User: What chemical problem does this site on a VOC family protein from Chloroflexota pose for a 92-residue minibinder?

Target sequence: MNHLRGLTIATINMRQMVRFYNAVFDARLKATASIGGQQFYGGAIGALELTLCPNEIAGVAAQQNRQQLRFEVSDIERVMGRGLACHGSEVNPIDEYAGAKVASLADPDGNTIEFVQLLP

Starting binder: NDVKKQIEKLRKFIKELSEEKEKIKDPENKFKVRIVIMILKYIIRVLKNSPKFTEKQKKFIKDAIKYIEELQKTINSETLKELIEVLKKIAD

Here is the predicted structure of the unmutated complex.
Amino acid sequence: MNHLRGLTIATINMRQMVRFYNAVFDARLKATASIGGQQFYGGAIGALELTLCPNEIAGVAAQQNRQQLRFEVSDIERVMGRGLACHGSEVNPIDEYAGAKVASLADPDGNTIEFVQLLP
Amino acid sequence: NDVKKQIEKLRKFIKELSEEKEKIKDPENKFKVRIVIMILKYIIRVLKNSPKFTEKQKKFIKDAIKYIEELQKTINSETLKELIEVLKKIAD
């Protein structure tokens, strides 16, 4: 049996990324290490361990990650508002399909994230 | 050679620290050990790409040694004690 244990997000905009992920995902990122001016943050998205790591230490050369998160939320309007207030940008506004509200943001590094709110 | 031997030593430390991490109950200390493991993987990548560290890389390794020394005071790990001595030689 395989389990998704955690996620490491490499970043070039650590401060903004920490604020965004705390506001949008309730990640509770805390500074875990500061080594040679490089900051490392640890937290969680739900049950998944989350690490924000500088690009160089993670071995990433790209300006953004290539994966897109899809996150189920209970209040998509609040999530979109928090993301926009914390250095995020709108990719798609809230729209409704097949019993769900859907929207998307870009985080401060430009990684796109989709949000889904299932409707009763 | 010397670089290959250094890489093999660092891989052994990664294995030992991974096993030790599984036994750590305190989540903060467990996470800090994960950061040390990530740093060792970074050092291995640098060693594979070049026989010499840049001055920036040497400074980072020296700062990492300080971080590991502080963590060692908290968790009292024989593996971290041995790692510190190996990293000091690598950064020389």

Model: The binder must cover strands bearing nonpolar side chains, small threonines and exposed backbone, while accommodating nearby charges such as target R5, E49 and E56. All structures and binding effects here are computed, not measured. Each variant is compared with the reference, the best design so far.

User: Should R45N with Y67V go into affinity maturation?

Model: Optional; predicted binding seems unaffected. In binder helix 2, N45 loses arginine's hydrogen bond to the target I57 backbone. In helix 3, V67 keeps tyrosine's contact with target I35 but not A33. New contacts, including binder M38 against target F40, may compensate. The reference stays.

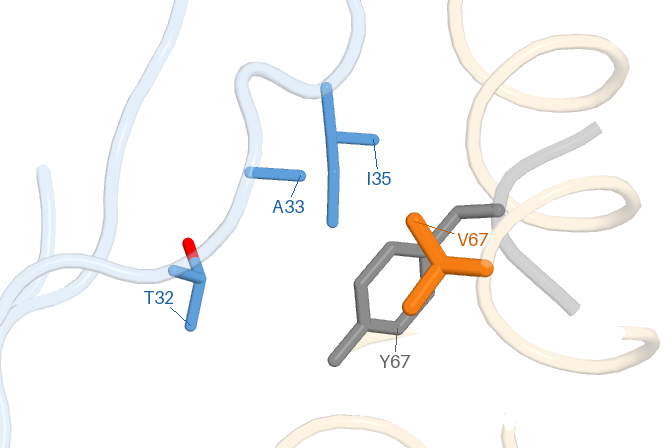
Y67V near target T32, A33 and I35, with the old side chain gray, the new orange and the target blue. Only one of the repeated predictions is pictured each time, with dashes for its possible hydrogen bonds; some don't hold up in repeat predictions, and the text doesn't count them.

User: True or false: I35L in binder helix 2 would boost affinity.

Model: False; predicted affinity stays level, so isoleucine stays. Both isomers rest against target F40, suggesting that either shape fits.

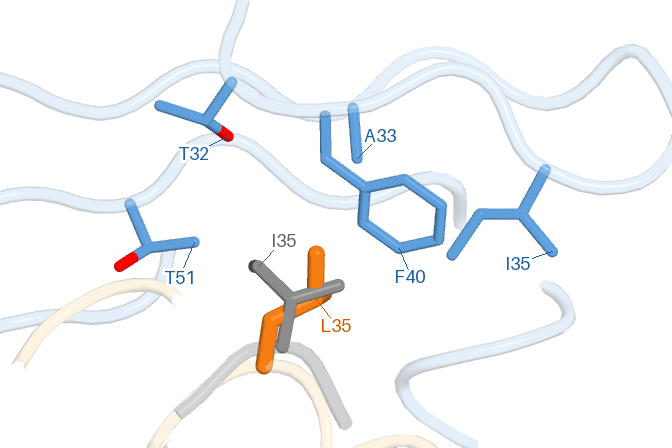
Binder I35L near target T32, F40 and T51.

User: Rate E22L in helix 1: helps, hurts, or neutral?

Model: Neutral, as predicted, and not adopted. Leucine gives up the salt bridge to target R5 and finds no lasting partner, so that charge pair appears dispensable.

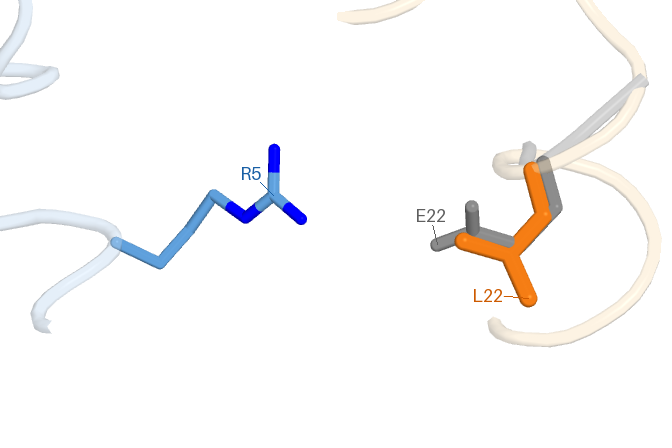
E22L near target R5.

User: Do K30Y, F31Y and Y67T together improve or spoil binding?

Model: They are predicted to spoil it and are dropped. In binder helix 2, K30 sits near the like-charged target R5, and F31 covers target T32, Y41, G42 and T51. Binder Y67 covers target A33 and I35. The variant has no reliable placement, so the cause is unclear.

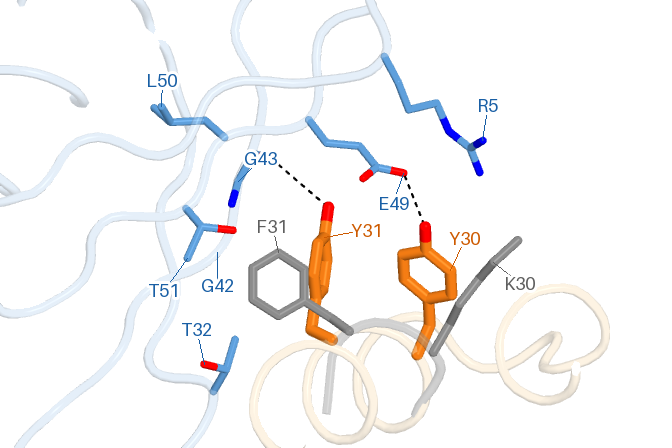
Binder F31Y and K30Y near target R5, T32, G42 and T51.

User: Should K30R, F31L and Y67F go forward?

Model: Yes; they are predicted to boost binding and make the new reference. Binder R30 remains near target R5, L31 keeps target T32 and G42, and F67 keeps target A33 and I35. Binder I35 gains target T32, while binder R34 loses its salt bridge to target E49. Leucine may suit the flat glycine surface, and the ring at 67 seems not to need a hydroxyl, but no swap is isolated.

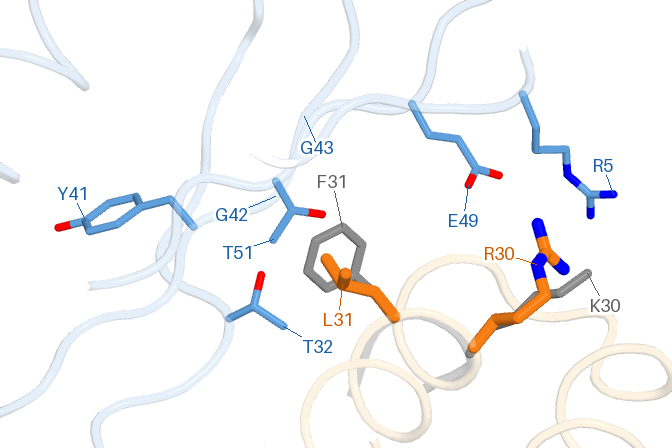
Binder F31L and K30R near target R5, T32 and G42.

User: True or false: I35L, D63L and F67Q would raise affinity.

Model: False; predicted affinity falls sharply, with no dependable pose, and the reference stands. In helix 3, binder D63 hydrogen-bonds to the target G36 backbone, which leucine's side chain cannot do, and glutamine puts a polar group where F67 meets target A33 and I35. Since binder I35L was tolerated earlier, these two are likelier causes.

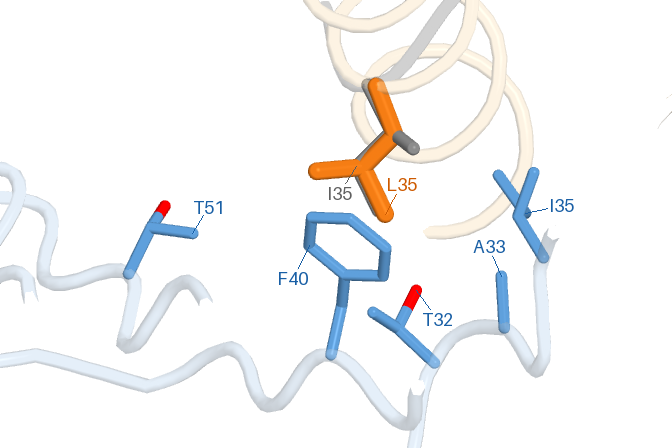
Binder I35L near target T32, A33 and F40.

User: How do M38V and Y42K in helix 2 rate?

Model: They hurt badly in the prediction and are discarded. Binder M38 reaches target C53, while Y42 lies against target E56 and I57 and hydrogen-bonds to E56. The variant cannot be placed confidently; shorter reach or the missing ring could be responsible.

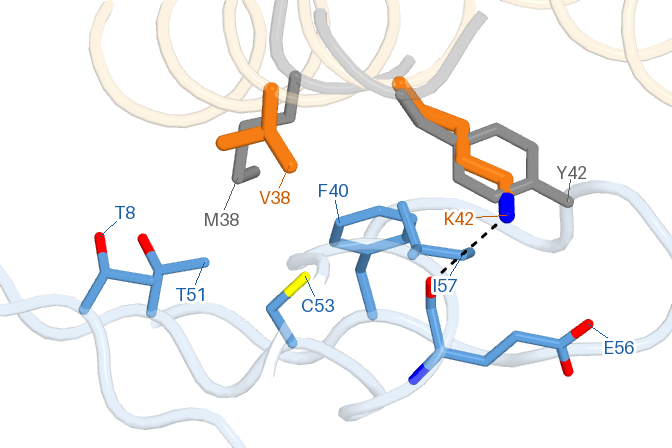
M38V and Y42K near target C53, E56 and I57.

User: Do L31S, R34Y and M38G, all in helix 2, improve or spoil binding?

Model: They are expected to spoil it, so none is kept. Binder S31 only grazes target T32 and G42, and G38 loses target C53, just brushing I57. Binder Y34 retains arginine's hydrogen bond to target T8 but trades the one to T51 for packing. Lost nonpolar bulk at 31 and 38 plausibly explains the decline.

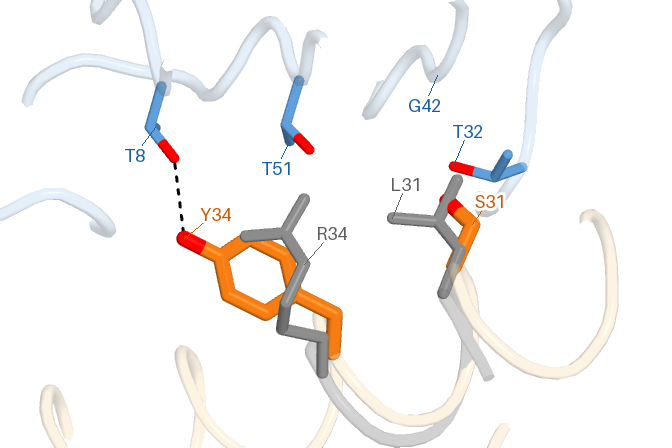
R34Y and L31S near target T8, T32, G42 and T51.

User: Should L31V with Y42L advance?

Model: No; the pair seems to undermine predicted binding severely, leaving no trustworthy pose. Both swaps stay nonpolar, but valine may fall short of target T32 and G42, and leucine lacks the ring and hydroxyl that meet target I57 and E56.

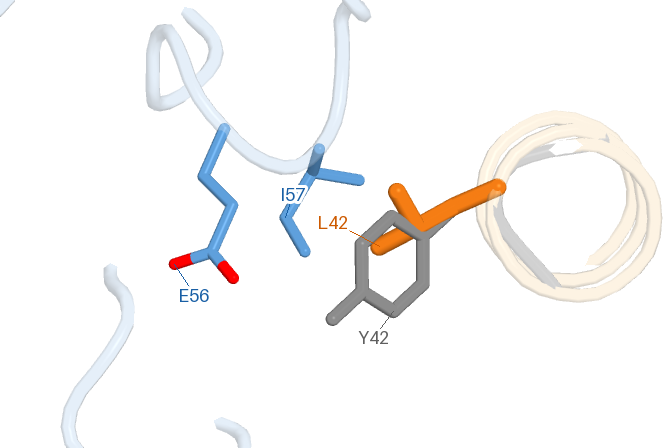
Y42L near target E56 and I57, with the variant laid onto the earlier design's pose.

User: True or false: R30K, L31Q and F67Y would strengthen binding.

Model: False; predicted affinity goes down, and the reference holds. Binder K30 stays near target R5. Q31 loses target T32, keeps G42 and hydrogen-bonds to the G43 backbone. Y67 keeps its packing and bonds to the target T32 backbone, and binder R34 regains target E49. The added polar contacts may not repay the cost of shedding water.

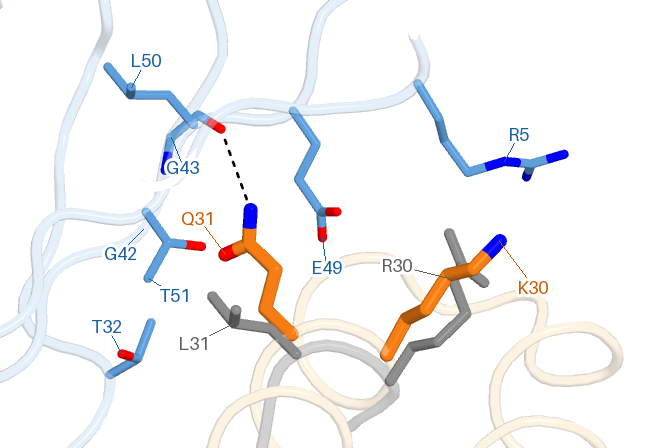
Binder L31Q and R30K near target R5, T32, G42 and G43.

User: Rate R45S with F67E.

Model: The pair hurts greatly in the model, gives no credible pose and is set aside. Losing binder R45's bond to target I57 was tolerated earlier, so suspicion falls on placing a charge against nonpolar target A33 and I35.

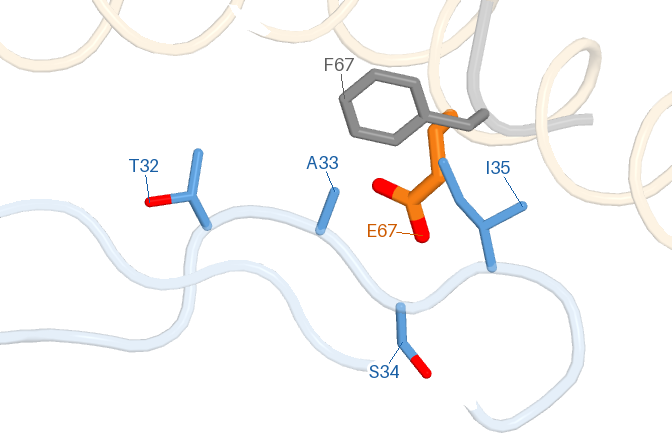
F67E near target A33 and I35.

User: Does P51G in a binder loop improve or spoil binding?

Model: It is predicted to do neither, so proline stays. Neither residue makes lasting contact with the target.

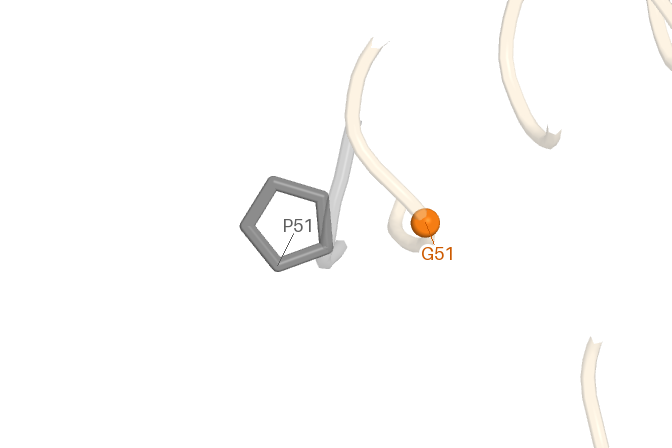
P51G, with no target residue close enough to draw.

User: Should R34E and Y42R be taken forward?

Model: No; predicted binding drops steeply, and the pose is uncertain. Binder R34 hydrogen-bonds to target T8 and T51, and glutamate there might repel target E49. Arginine at 42 could in principle pair with target E56, but it sacrifices the ring against I57.

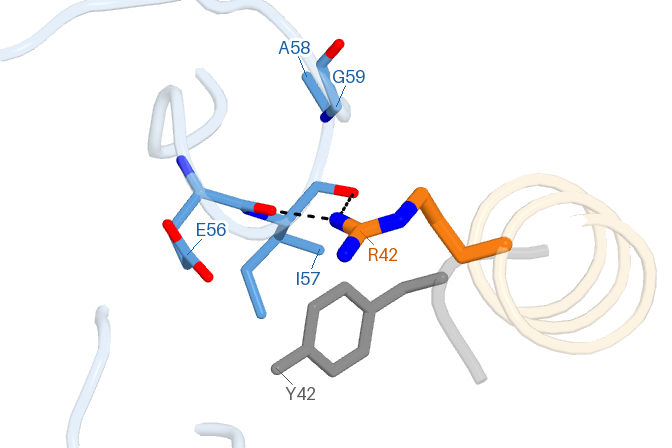
Y42R near target E56 and I57.

User: True or false: M38L would boost affinity.

Model: True; predicted affinity goes up, making this the reference. Leucine keeps methionine's contact with target C53 and adds T8, so its branched end probably fills the space better. Elsewhere, binder K21 pairs with target E49 and R45 meets target G59, while L31 loses target T32 and R34 its bond to target T51.

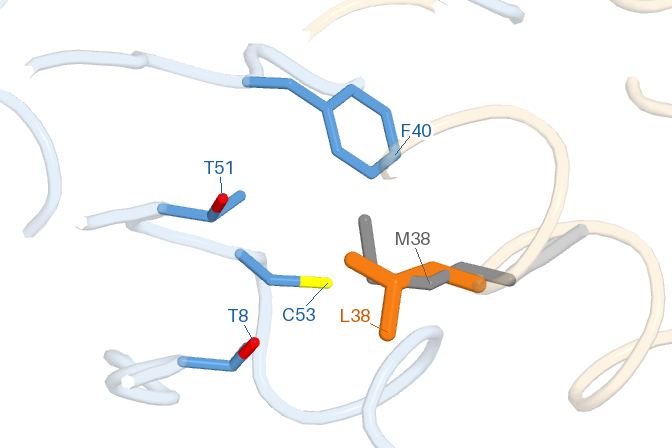
M38L near target T8, F40, T51 and C53.

User: Rate binder D26N with I35V.

Model: The pair helps in the prediction and joins the reference. Loop position 26 has no stable target contact before or after. Binder V35 keeps target F40 but loses T32 and A33, so the contacts do not explain the gain.

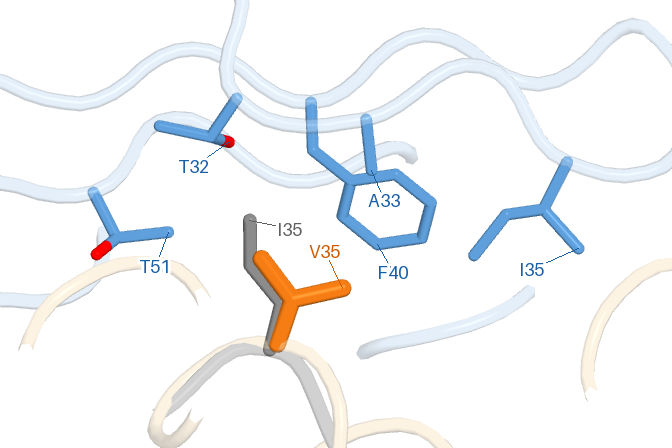
Binder I35V near target T32, A33 and F40.

User: Do N1S, P27L and R34Q improve or spoil binding?

Model: They are expected to improve it, and all carry forward. Binder position 1 stays free of steady contact. In helix 2, L27 packs against target E49, which proline did not. Q34 loses the hydrogen bond to target T8 and only skims T8 and T51. Binder L31 gains target G43, while Y42 stops packing against target E56. Leucine's added packing may help, but the credit cannot be divided.

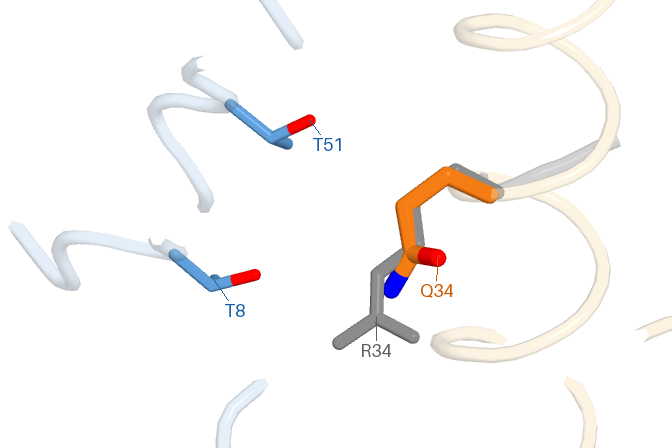
R34Q near target T8 and T51.

User: Should V35F go into the maturation round?

Model: No; it is predicted to weaken binding greatly. The ring keeps target F40 and adds T32, Y41 and T51. Binder K32 also reaches target T32, but L38 loses target T8. The extra bulk probably pushes the helix out of its favored position.

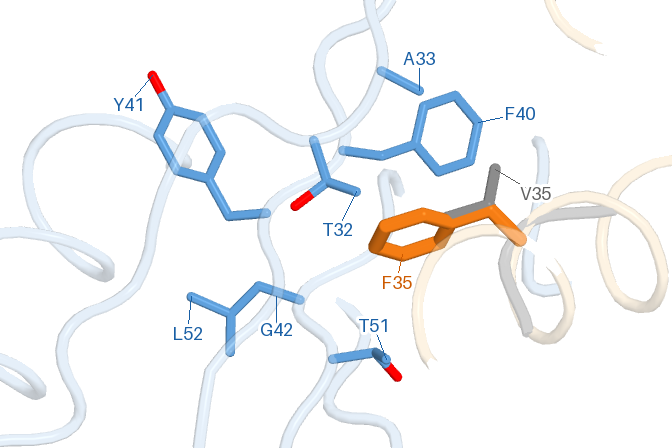
V35F near target T32, F40, Y41 and T51.

User: Which design is best overall, and what does this target want?

Model: The best carries N1S, D26N, P27L, K30R, F31L, R34Q, I35V, M38L and Y67F. Its predicted binding is far better than the start's, with a confidently modelled interface.

Final binder: SDVKKQIEKLRKFIKELSEEKEKIKNLENRLKVQVVILILKYIIRVLKNSPKFTEKQKKFIKDAIKFIEELQKTINSETLKELIEVLKKIAD

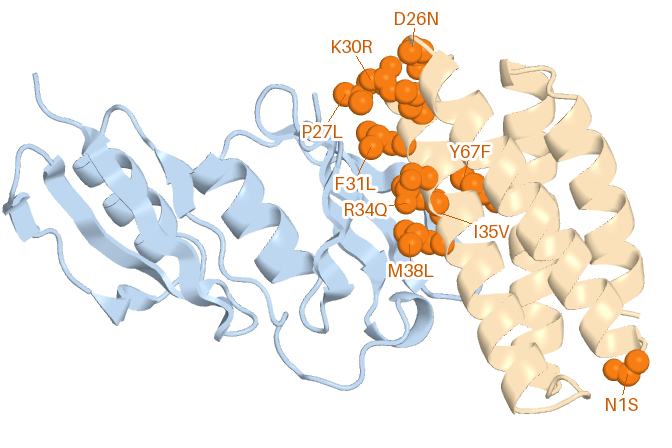
The final complex, with the target pale blue, the binder pale orange and changed side chains as orange spheres.

The predictions favor well-fitted nonpolar side chains along binder helix 2: leucine at 31 over target G42 and G43, a compact aliphatic residue at 35 against target F40, and leucine at 38 against target T8 and C53. Leucine at 27 and glutamine at 34 belong to the favored set, though neither is isolated. Tyrosine at 42, against target I57, looks worth keeping: every variant replacing it fares far worse, although each includes another swap.

In helix 3, they favor a nonpolar residue such as phenylalanine at 67 over target A33 and I35, and keeping aspartate at 63 for the target G36 backbone. Binder I39 and F60 also cover target I35 but are untested. The polar contacts of binder E22 and R45 appear optional.

The predictions disfavor a bulky ring at binder 35 and, less certainly, smaller side chains at 38, small or polar ones at 31, and polar or charged replacements at 67.